The starting design is a helical minibinder of 79 residues, set against a DUF19 domain-containing protein from the spider Araneus ventricosus.

Starting design: DFRELLFAMVESGNRERFIKLFSEVSPEAAEKAEAAYSAYEAGDEDAFEDALADLIQALILEDNFDELMEKKFEEFLAQ

Target, possibly one domain of the full protein: MNFLFLCAVCFFAVVHSETPSADELKKYYSCWEYAFCQDASSAKKIESCINTLKPKELQSYFQYLKKNYYSFNSDSFSGKITEYCSYDNDKKHDVFDKIFDANFGFLKKAGDEGNEGTQSRTAKAINCEYNVFQNLQSQGKCQKES

This is the structural model for those sequences.
Amino acid sequence: MNFLFLCAVCFFAVVHSETPSADELKKYYSCWEYAFCQDASSAKKIESCINTLKPKELQSYFQYLKKNYYSFNSDSFSGKITEYCSYDNDKKHDVFDKIFDANFGFLKKAGDEGNEGTQSRTAKAINCEYNVFQNLQSQGKCQKES
Amino acid sequence: DFRELLFAMVESGNRERFIKLFSEVSPEAAEKAEAAYSAYEAGDEDAFEDALADLIQALILEDNFDELMEKKFEEFLAQ
């Protein structure tokens, strides 16, 4: 009985810990840049990952991003992509880092507030993006940084 | 948005057709489709949205994900 609870806790901890760290995700800058600036099909996959959040949750995320990390000039998703892809490489990398810091900050915020639904969907969105990056890397489209 | 397409398919009310579409892709996709439909029938919006996210994630690494989703929607409409 106590052993089964310990196994269940370990199982949930393993599932939760399978979401990569922010530092790990940030090694995939070239996959993010490739997806959004070079391959429309991959951009749609990342967008599908982001749409794991409910409409109101996604609105809250973009407000959180804007307030705490980075403010795009464009309001629409497609406008943000166009704006991002106009940046030079150093700025693209810096903004990428800020976006993923925002993603994990929002995940932590949802957890701290006891908002289990938003926390679960945010973690799923992040893991979805990670899987897309790993797949692009396996195809030789981009490379993980050291 | 693929979530909206999946929601429309579920709202049509044909459980067996919905699940069959994704059983042709993989056992995992079928399992997630069943979970989504069961949550929808229970009126559990959070479980429904979570299961749709799981279904999309089960499909997203398919080589022709965009084509796959369009094809499944067309198959669904064709009855």

Every structure and binding outcome here is computed; nothing has been measured.

The binder's fourth helix supplies most of the interface. Its acidic Glu45, Asp46, Asp50 and Asp54 form salt bridges with a basic patch made of target Lys54, Arg121 and Lys124. Farther along, binder Gln57, Ile60 and Leu61 lie against the surface around target Cys128 and Val132. Phe65 and Asp66, in the binder's fifth helix, meet the target helix carrying Lys44, Lys45 and Ser48, while Arg3, in its first helix, reaches target Asn51.

All substitutions are in the binder. Each mutant is made from, and compared with, the parent sequence, meaning the best design so far.

Binder Asp66 rests against target Lys44. After p.Asp66Tyr, does the binder bind the target more or less avidly?

Prediction: Less avidly, it seems, so the parent sequence stays. The mutant cannot be placed reliably on the target. A negative charge may suit this lysine-rich edge better than a bulky, neutral ring.

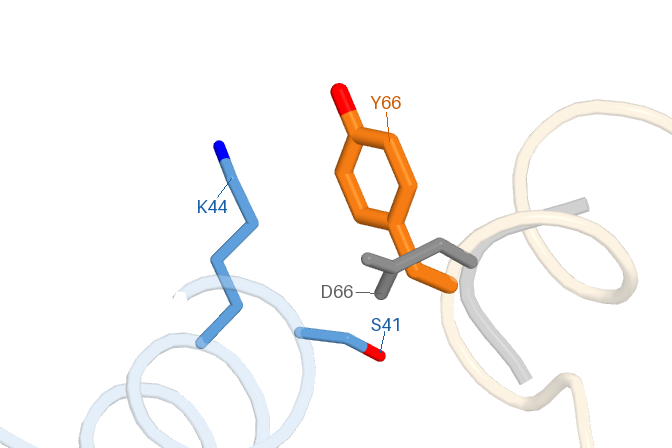
The p.Asp66Tyr site, with the old side chain in gray, the new one in orange, and target Ser41 and Lys44 in blue. Each close-up shows one of several predicted models, with close polar atoms joined by dashes; a bond that most other predictions lack is treated as absent in the text.

Binder Ile60 touches target Lys45, Cys128 and Val132, and its backbone hydrogen-bonds to that lysine. Can I order p.Ile60Tyr without worrying about losing binding?

Prediction: No, binding likely drops, and isoleucine is kept. No dependable complex emerges, perhaps because tyrosine is too large for the space between the target's helices.

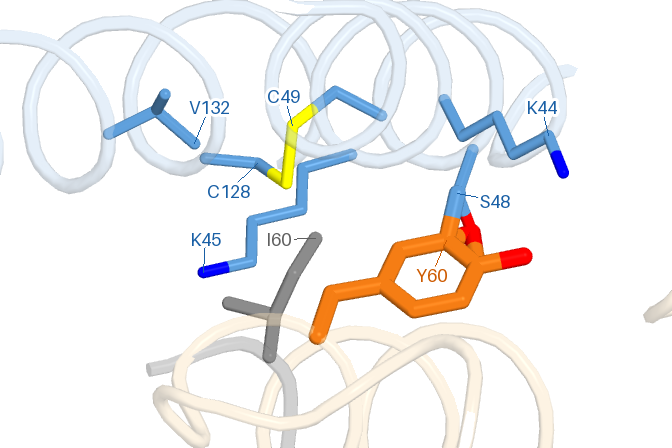
The p.Ile60Tyr site among target Lys45, Cys49, Cys128 and Val132.

Binder Asp1 grazes target Asn51, and binder Gln57 lies against target Cys128. Would p.Asp1Asn + p.Gln57Met be a gain or a loss for binding?

Prediction: A gain, and this mutant becomes the parent sequence. Binder Asn1 settles against target Asn51, while Met57 spreads across target Lys124, Asn127 and Cys128. Binder Asp50 also gains a hydrogen bond to target Ser120. Flexible, nonpolar methionine plausibly fits this surface better than glutamine, though either substitution could be responsible.

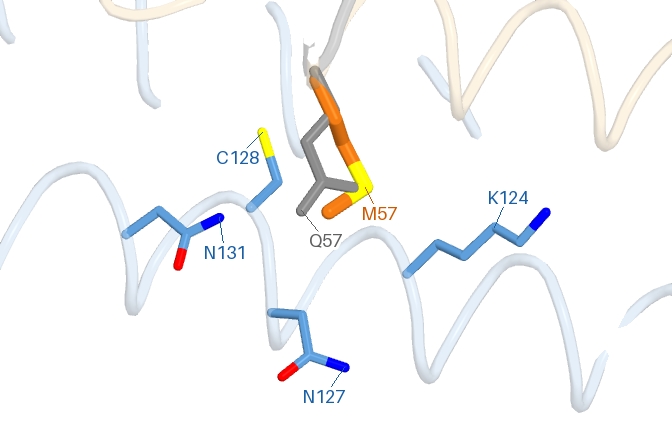
The p.Gln57Met site beside target Lys124, Asn127 and Cys128.

Binder Asp46 forms a salt bridge with target Arg121, and binder Leu61 meets target Val132 and Asn135. After p.Asp46His + p.Leu61Trp, is binding more or less avid?

Prediction: Much less avid, and neither substitution is kept. The mutant has no trustworthy placement. Histidine gives up the negative charge and tryptophan may crowd the target helix, but their effects cannot be separated.

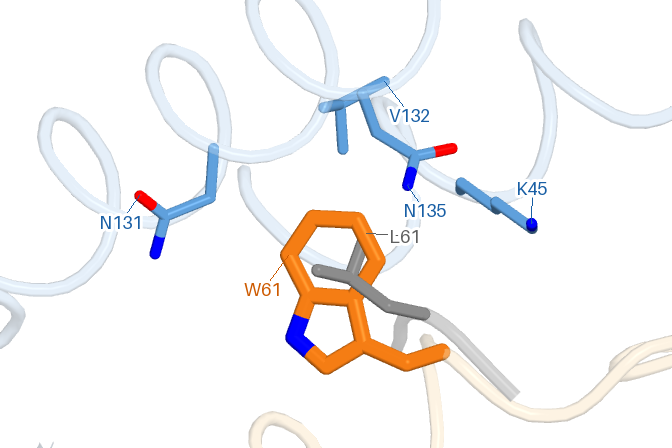
The p.Leu61Trp site near target Asn131, Val132 and Asn135.

Binder Ile60 now contacts target Lys45, Cys49, Cys128 and Val132. Can I order p.Ile60Val without risking binding?

Prediction: Yes, binding should improve, and valine enters the parent sequence. It keeps the backbone hydrogen bond and still touches target Lys45 and Val132, while binder Leu61 picks up target Asn131. A slightly smaller branched side chain may let the helix seat more comfortably.

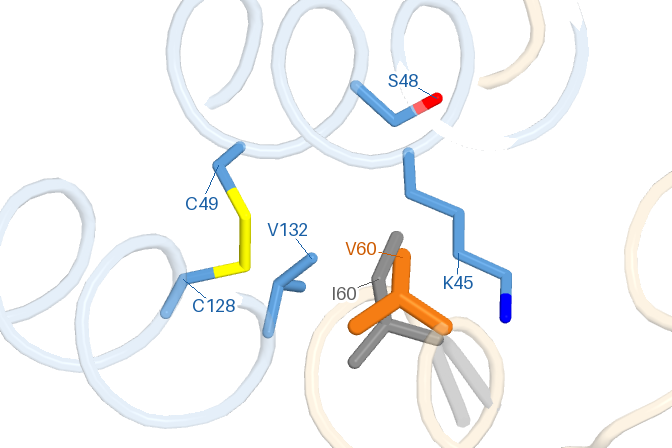
The p.Ile60Val site among target Lys45, Cys49, Cys128 and Val132.

Binder Phe2 skims target Ser48, binder Asp46 pairs with target Arg121, and binder Leu61 touches target Asn131 and Val132. Would p.Phe2Asp + p.Asp46Glu + p.Leu61Gln be a gain or a loss?

Prediction: A gain, and all three carry forward. Binder Asp2 hydrogen-bonds to target Ser48, and the longer Glu46 bridges both target Lys54 and Arg121. Together these polar links may outweigh the losses: binder Gln61 only brushes target Asn131, and binder Glu45 gives up its salt bridge.

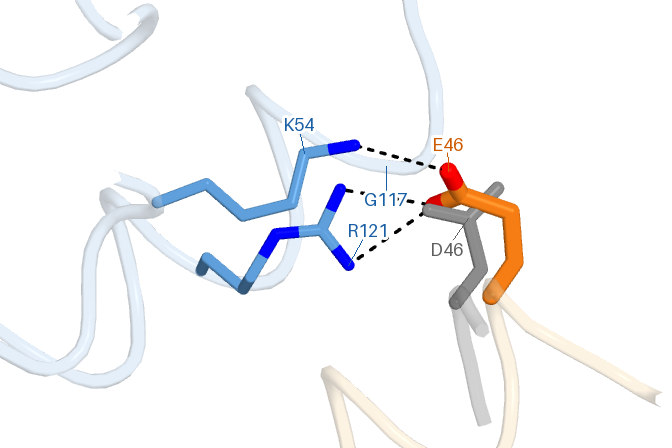
The p.Asp46Glu site with target Lys54, Gly117 and Arg121.

Binder Glu49 lies against target Lys54 and Arg121, binder Ala53 meets target Thr52, and binder Gln61 brushes target Asn131. After p.Glu49Lys + p.Ala53Val + p.Gln61Gly, does the binder hold more or less avidly?

Prediction: Far less avidly, so the parent sequence stands. No convincing bound arrangement appears. Lysine could be repelled by the basic patch, valine could crowd a close contact, and glycine could weaken the helix.

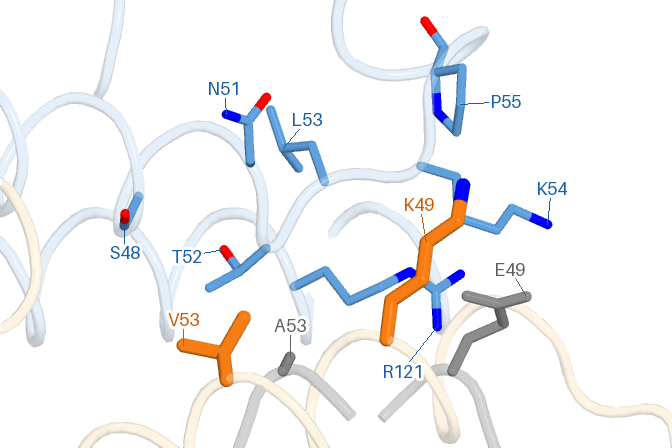
The p.Glu49Lys + p.Ala53Val sites, overlaid on the parent's pose, near target Thr52, Lys54 and Arg121.

Binder Met69 and Glu74, in the fifth helix, make no lasting contact with the target. Can I safely order p.Met69Ser + p.Glu74Pro?

Prediction: Yes, binding should improve, and both join the parent sequence. Binder Ser69 lightly touches target Lys44, while Pro74 stays out of contact. Binder Glu70 now reaches that lysine too, and Glu45 regains its bridge to target Lys54. Proline often disrupts helices and might reshape this one, but the cause is uncertain.

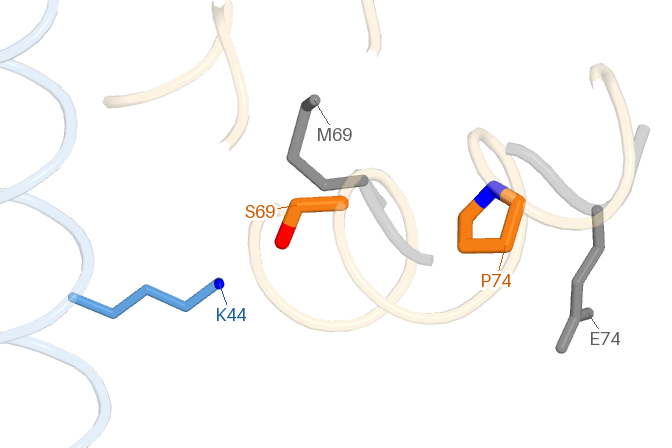
The p.Met69Ser + p.Glu74Pro sites with target Lys44.

Binder Asn1 touches target Asn51, binder Asp2 hydrogen-bonds to target Ser48, and binder Glu49 meets target Lys54 and Arg121. Would p.Asn1Met + p.Asp2Ala + p.Glu49Asp be a gain or a loss?

Prediction: Neither one, to a close approximation, and the parent sequence is retained. Binder Met1 and Ala2 make only glancing contact. Binder Asp49 gains a salt bridge to target Lys54 as binder Glu45 loses its own, so the changes may roughly cancel.

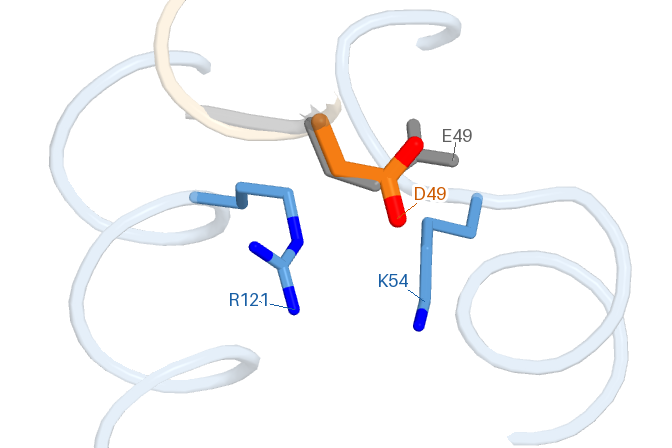
The p.Glu49Asp site beside target Lys54 and Arg121.

Binder Phe7 and Tyr37, in the first and third helices, have no steady partner on the target, while binder Glu70 leans on target Lys44 and forms a salt bridge with it. After p.Phe7Val + p.Tyr37Met + p.Glu70Asp, is binding more or less avid?

Prediction: More avid, it seems, making this the parent sequence. Binder Asp70 preserves the bridge, although Arg3 loses hydrogen bonds to the target backbone. The contacts do not explain the improvement.

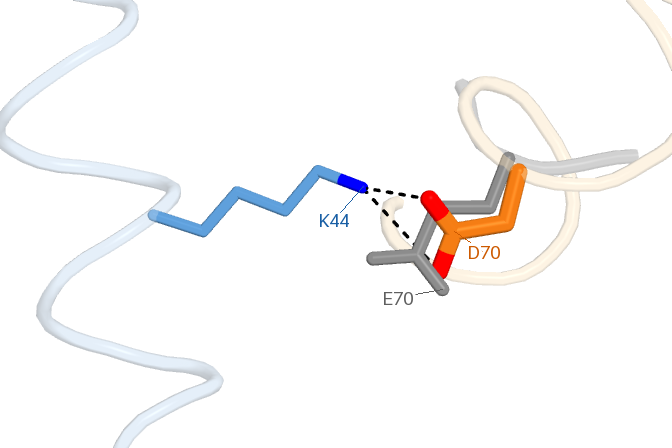
The p.Glu70Asp site beside target Lys44.

Binder Asn1 grazes target Asn51, binder Phe65 covers target Lys44, Lys45 and Ser48, and binder Asp70 pairs with target Lys44. Can I order p.Asn1Tyr + p.Phe65Ile + p.Asp70Lys without losing binding?

Prediction: No, binding likely drops sharply, and the mutant is set aside. Binder Tyr1 and Ile65 scarcely reach the target, Lys70 has no stable contact, and hydrogen bonds from Asp2, Val60 and Asp66 disappear. Removing the ring while reversing a charge beside the target's lysines probably loosens this whole edge.

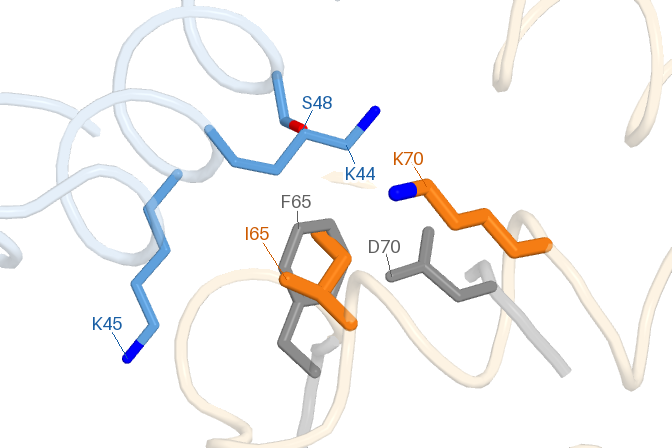
The p.Phe65Ile + p.Asp70Lys sites with target Lys44, Lys45 and Ser48.

Binder Asp2 and Ser69 hydrogen-bond to target Ser48 and Lys44, respectively, and binder Val60 sits against target Lys45 and Cys128. Would p.Asp2Ala + p.Val60Ile + p.Ser69Gly be a gain or a loss?

Prediction: A large loss, leaving the parent sequence unchanged. How the mutant would sit is unclear. It removes hydrogen-bonding side chains and restores the isoleucine that valine outperformed, any of which may contribute, although p.Asp2Ala is tolerated in an earlier combination.

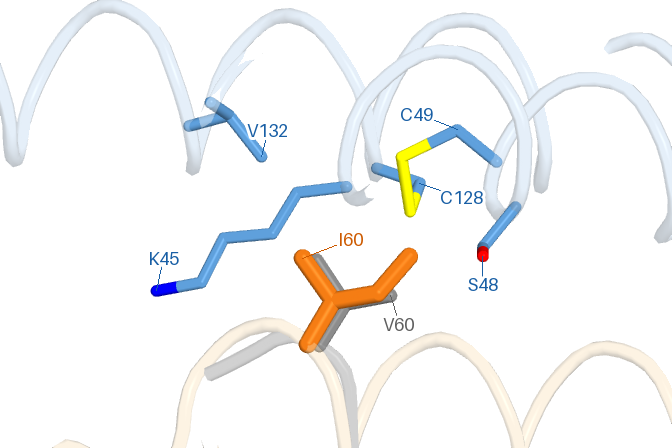
The p.Val60Ile site, overlaid on the parent's pose, among target Lys45, Cys128 and Val132.

Binder Arg3 touches target Asn51, binder Met57 meets target Lys124 and Cys128, and binder Phe65 covers target Lys44, Lys45 and Ser48. After p.Arg3His + p.Met57Asp + p.Phe65Gln, is the target held more or less avidly?

Prediction: Far less avidly, and nothing carries forward. Without a reliable complex the reason is conjecture, but replacing large nonpolar side chains with polar ones would sacrifice packing, and burying aspartate is costly.

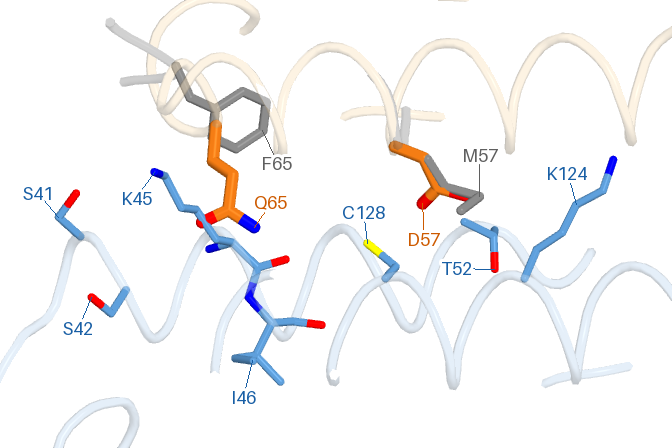
The p.Met57Asp + p.Phe65Gln sites, overlaid on the parent's pose, with target Ser41, Lys45, Lys124 and Cys128.

Binder Glu46 forms salt bridges with target Lys54 and Arg121, and binder Glu49 rests against the same pair. Can I order p.Glu46Tyr + p.Glu49Tyr without worry?

Prediction: No, binding likely falls steeply, so both glutamates stay. Binder Tyr46 shifts to target Glu116 and Gly117, while Tyr49 still touches the basic pair. Aromatic packing apparently cannot replace charge pairing here.

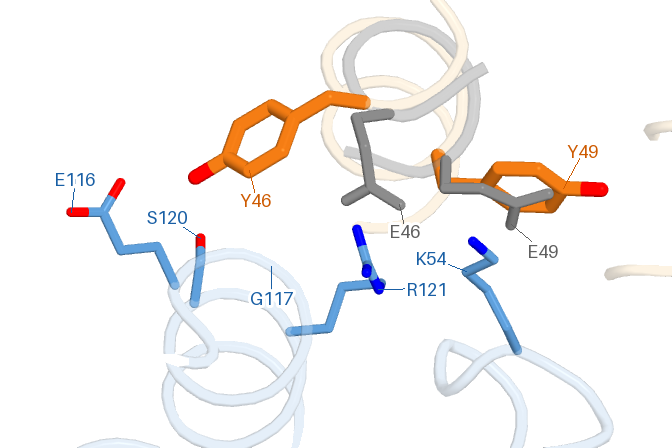
The p.Glu46Tyr + p.Glu49Tyr sites with target Lys54, Glu116, Gly117 and Arg121.

Binder Met57 and Val60 share target Cys128 and touch target Lys124 and Lys45, respectively, while binder Gln61 skims target Asn131. Would p.Met57Gln + p.Val60Ala + p.Gln61Ser be a gain or a loss?

Prediction: A large loss, and the parent sequence remains. Binder Gln57 retains only target Cys128, Ala60 makes faint contact, and Ser61 loses touch. Thinning the nonpolar surface of this helix is a likely cause.

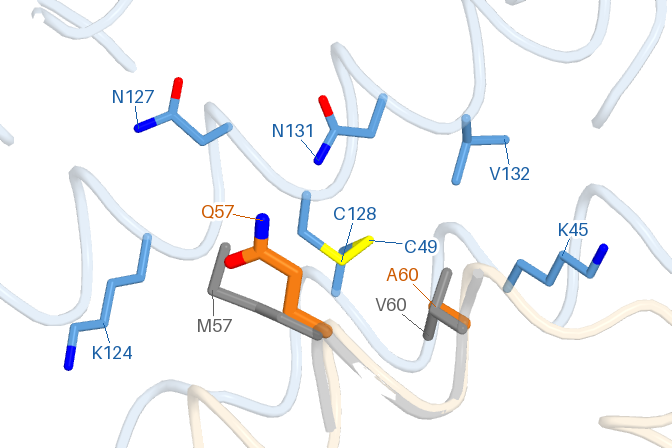
The p.Met57Gln + p.Val60Ala sites with target Lys45, Lys124 and Cys128.

Binder Glu4 has no regular target contact, binder Met57 meets target Lys124 and Cys128, and binder Gln61 brushes target Asn131. After p.Glu4Asp + p.Met57Gln + p.Gln61Met, is binding more or less avid?

Prediction: Less avid, it seems, and the mutant is dropped. Binder Met61 reaches target Asn131 and Asn135, but binder Gln57 loses target Lys124, and binder Val60 loses target Cys128. Added packing at the rim may not repay its loss at the center.

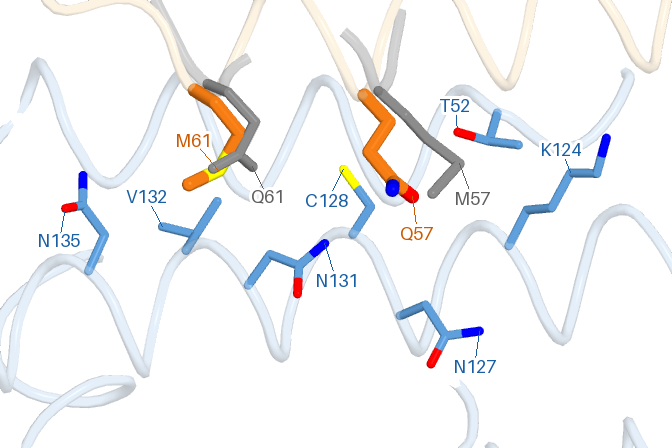
The p.Met57Gln + p.Gln61Met sites with target Lys124, Cys128, Asn131 and Asn135.

Binder Arg3 lies against target Asn51. Can I order p.Arg3Leu and expect to keep binding?

Prediction: No, binding likely drops a great deal, so arginine stays. Binder Leu3 only grazes target Asn51, Thr52 and Leu53, and contacts gained elsewhere do not compensate. This lone substitution shows that the position matters, perhaps because arginine's reach and polarity suit this stretch.

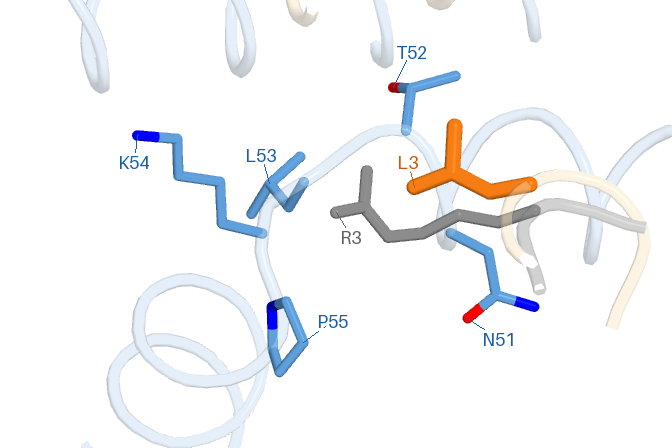
The p.Arg3Leu site near target Asn51, Thr52 and Leu53.

Binder Asp2 hydrogen-bonds to target Ser48, and binder Phe65 covers target Lys44, Lys45 and Ser48. Would p.Asp2Tyr + p.Phe65Gln be a gain or a loss?

Prediction: A large loss, and neither is adopted. No credible placement is found. Losing both the aspartate's hydrogen bond and the ring's packing could destabilize the interface around target Ser48.

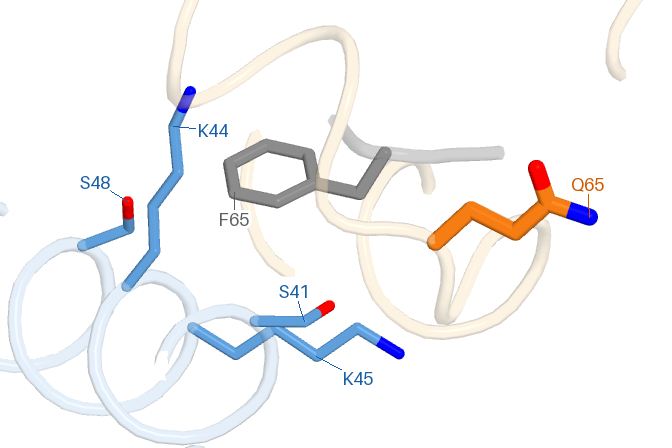
The p.Phe65Gln site, overlaid on the parent's pose, with target Lys44, Lys45 and Ser48.

The best design overall is the parent sequence reached with p.Phe7Val + p.Tyr37Met + p.Glu70Asp. It also inherits p.Asp1Asn + p.Phe2Asp + p.Asp46Glu + p.Gln57Met + p.Ile60Val + p.Leu61Gln + p.Met69Ser + p.Glu74Pro. It is predicted to bind far better than the starting design, with a confidently modelled interface.

Final design: NDRELLVAMVESGNRERFIKLFSEVSPEAAEKAEAAMSAYEAGDEEAFEDALADLIMALVQEDNFDELSDKKFPEFLAQ

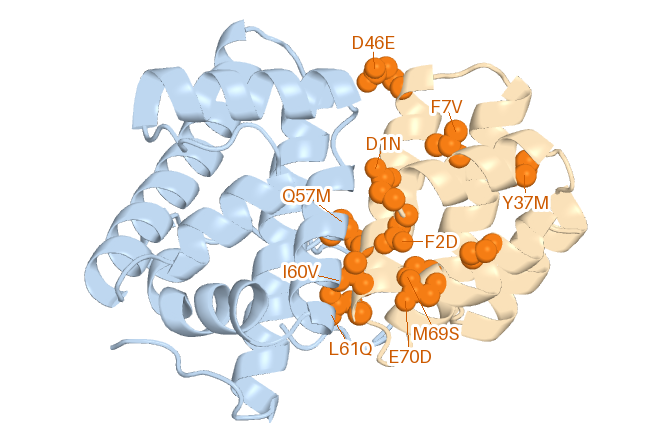
The whole final complex, with the target in pale blue, the binder in pale orange, and side chains that differ from the start as orange spheres.

Against this target, the predictions favor a binder helix that is acidic at one end and nonpolar toward the other. Binder Glu46, Glu49, Asp50 and Asp54 complement target Lys54, Arg121 and Lys124. Binder Ala53 and Ile56 cover target Thr52, and a flexible Met57 and compact Val60 meet target Cys128. At binder position 60, single substitutions put valine ahead of isoleucine, and isoleucine ahead of tyrosine.

Around that helix, the favored binder has a long, polar Arg3 at target Asn51, a hydrogen-bonding Asp2 at target Ser48, and an aromatic Phe65 over target Lys44 and Lys45. Binder Asp66, Ser69 and Asp70 supply polar partners for target Ser41 and Lys44.

The predictions argue against tyrosine at binder position 60 or 66 and leucine at position 3. With less certainty, since these substitutions come in groups, they also discourage removing acids or adding positive charges opposite the target's basic residues, making position 57 polar, and giving up the ring at position 65.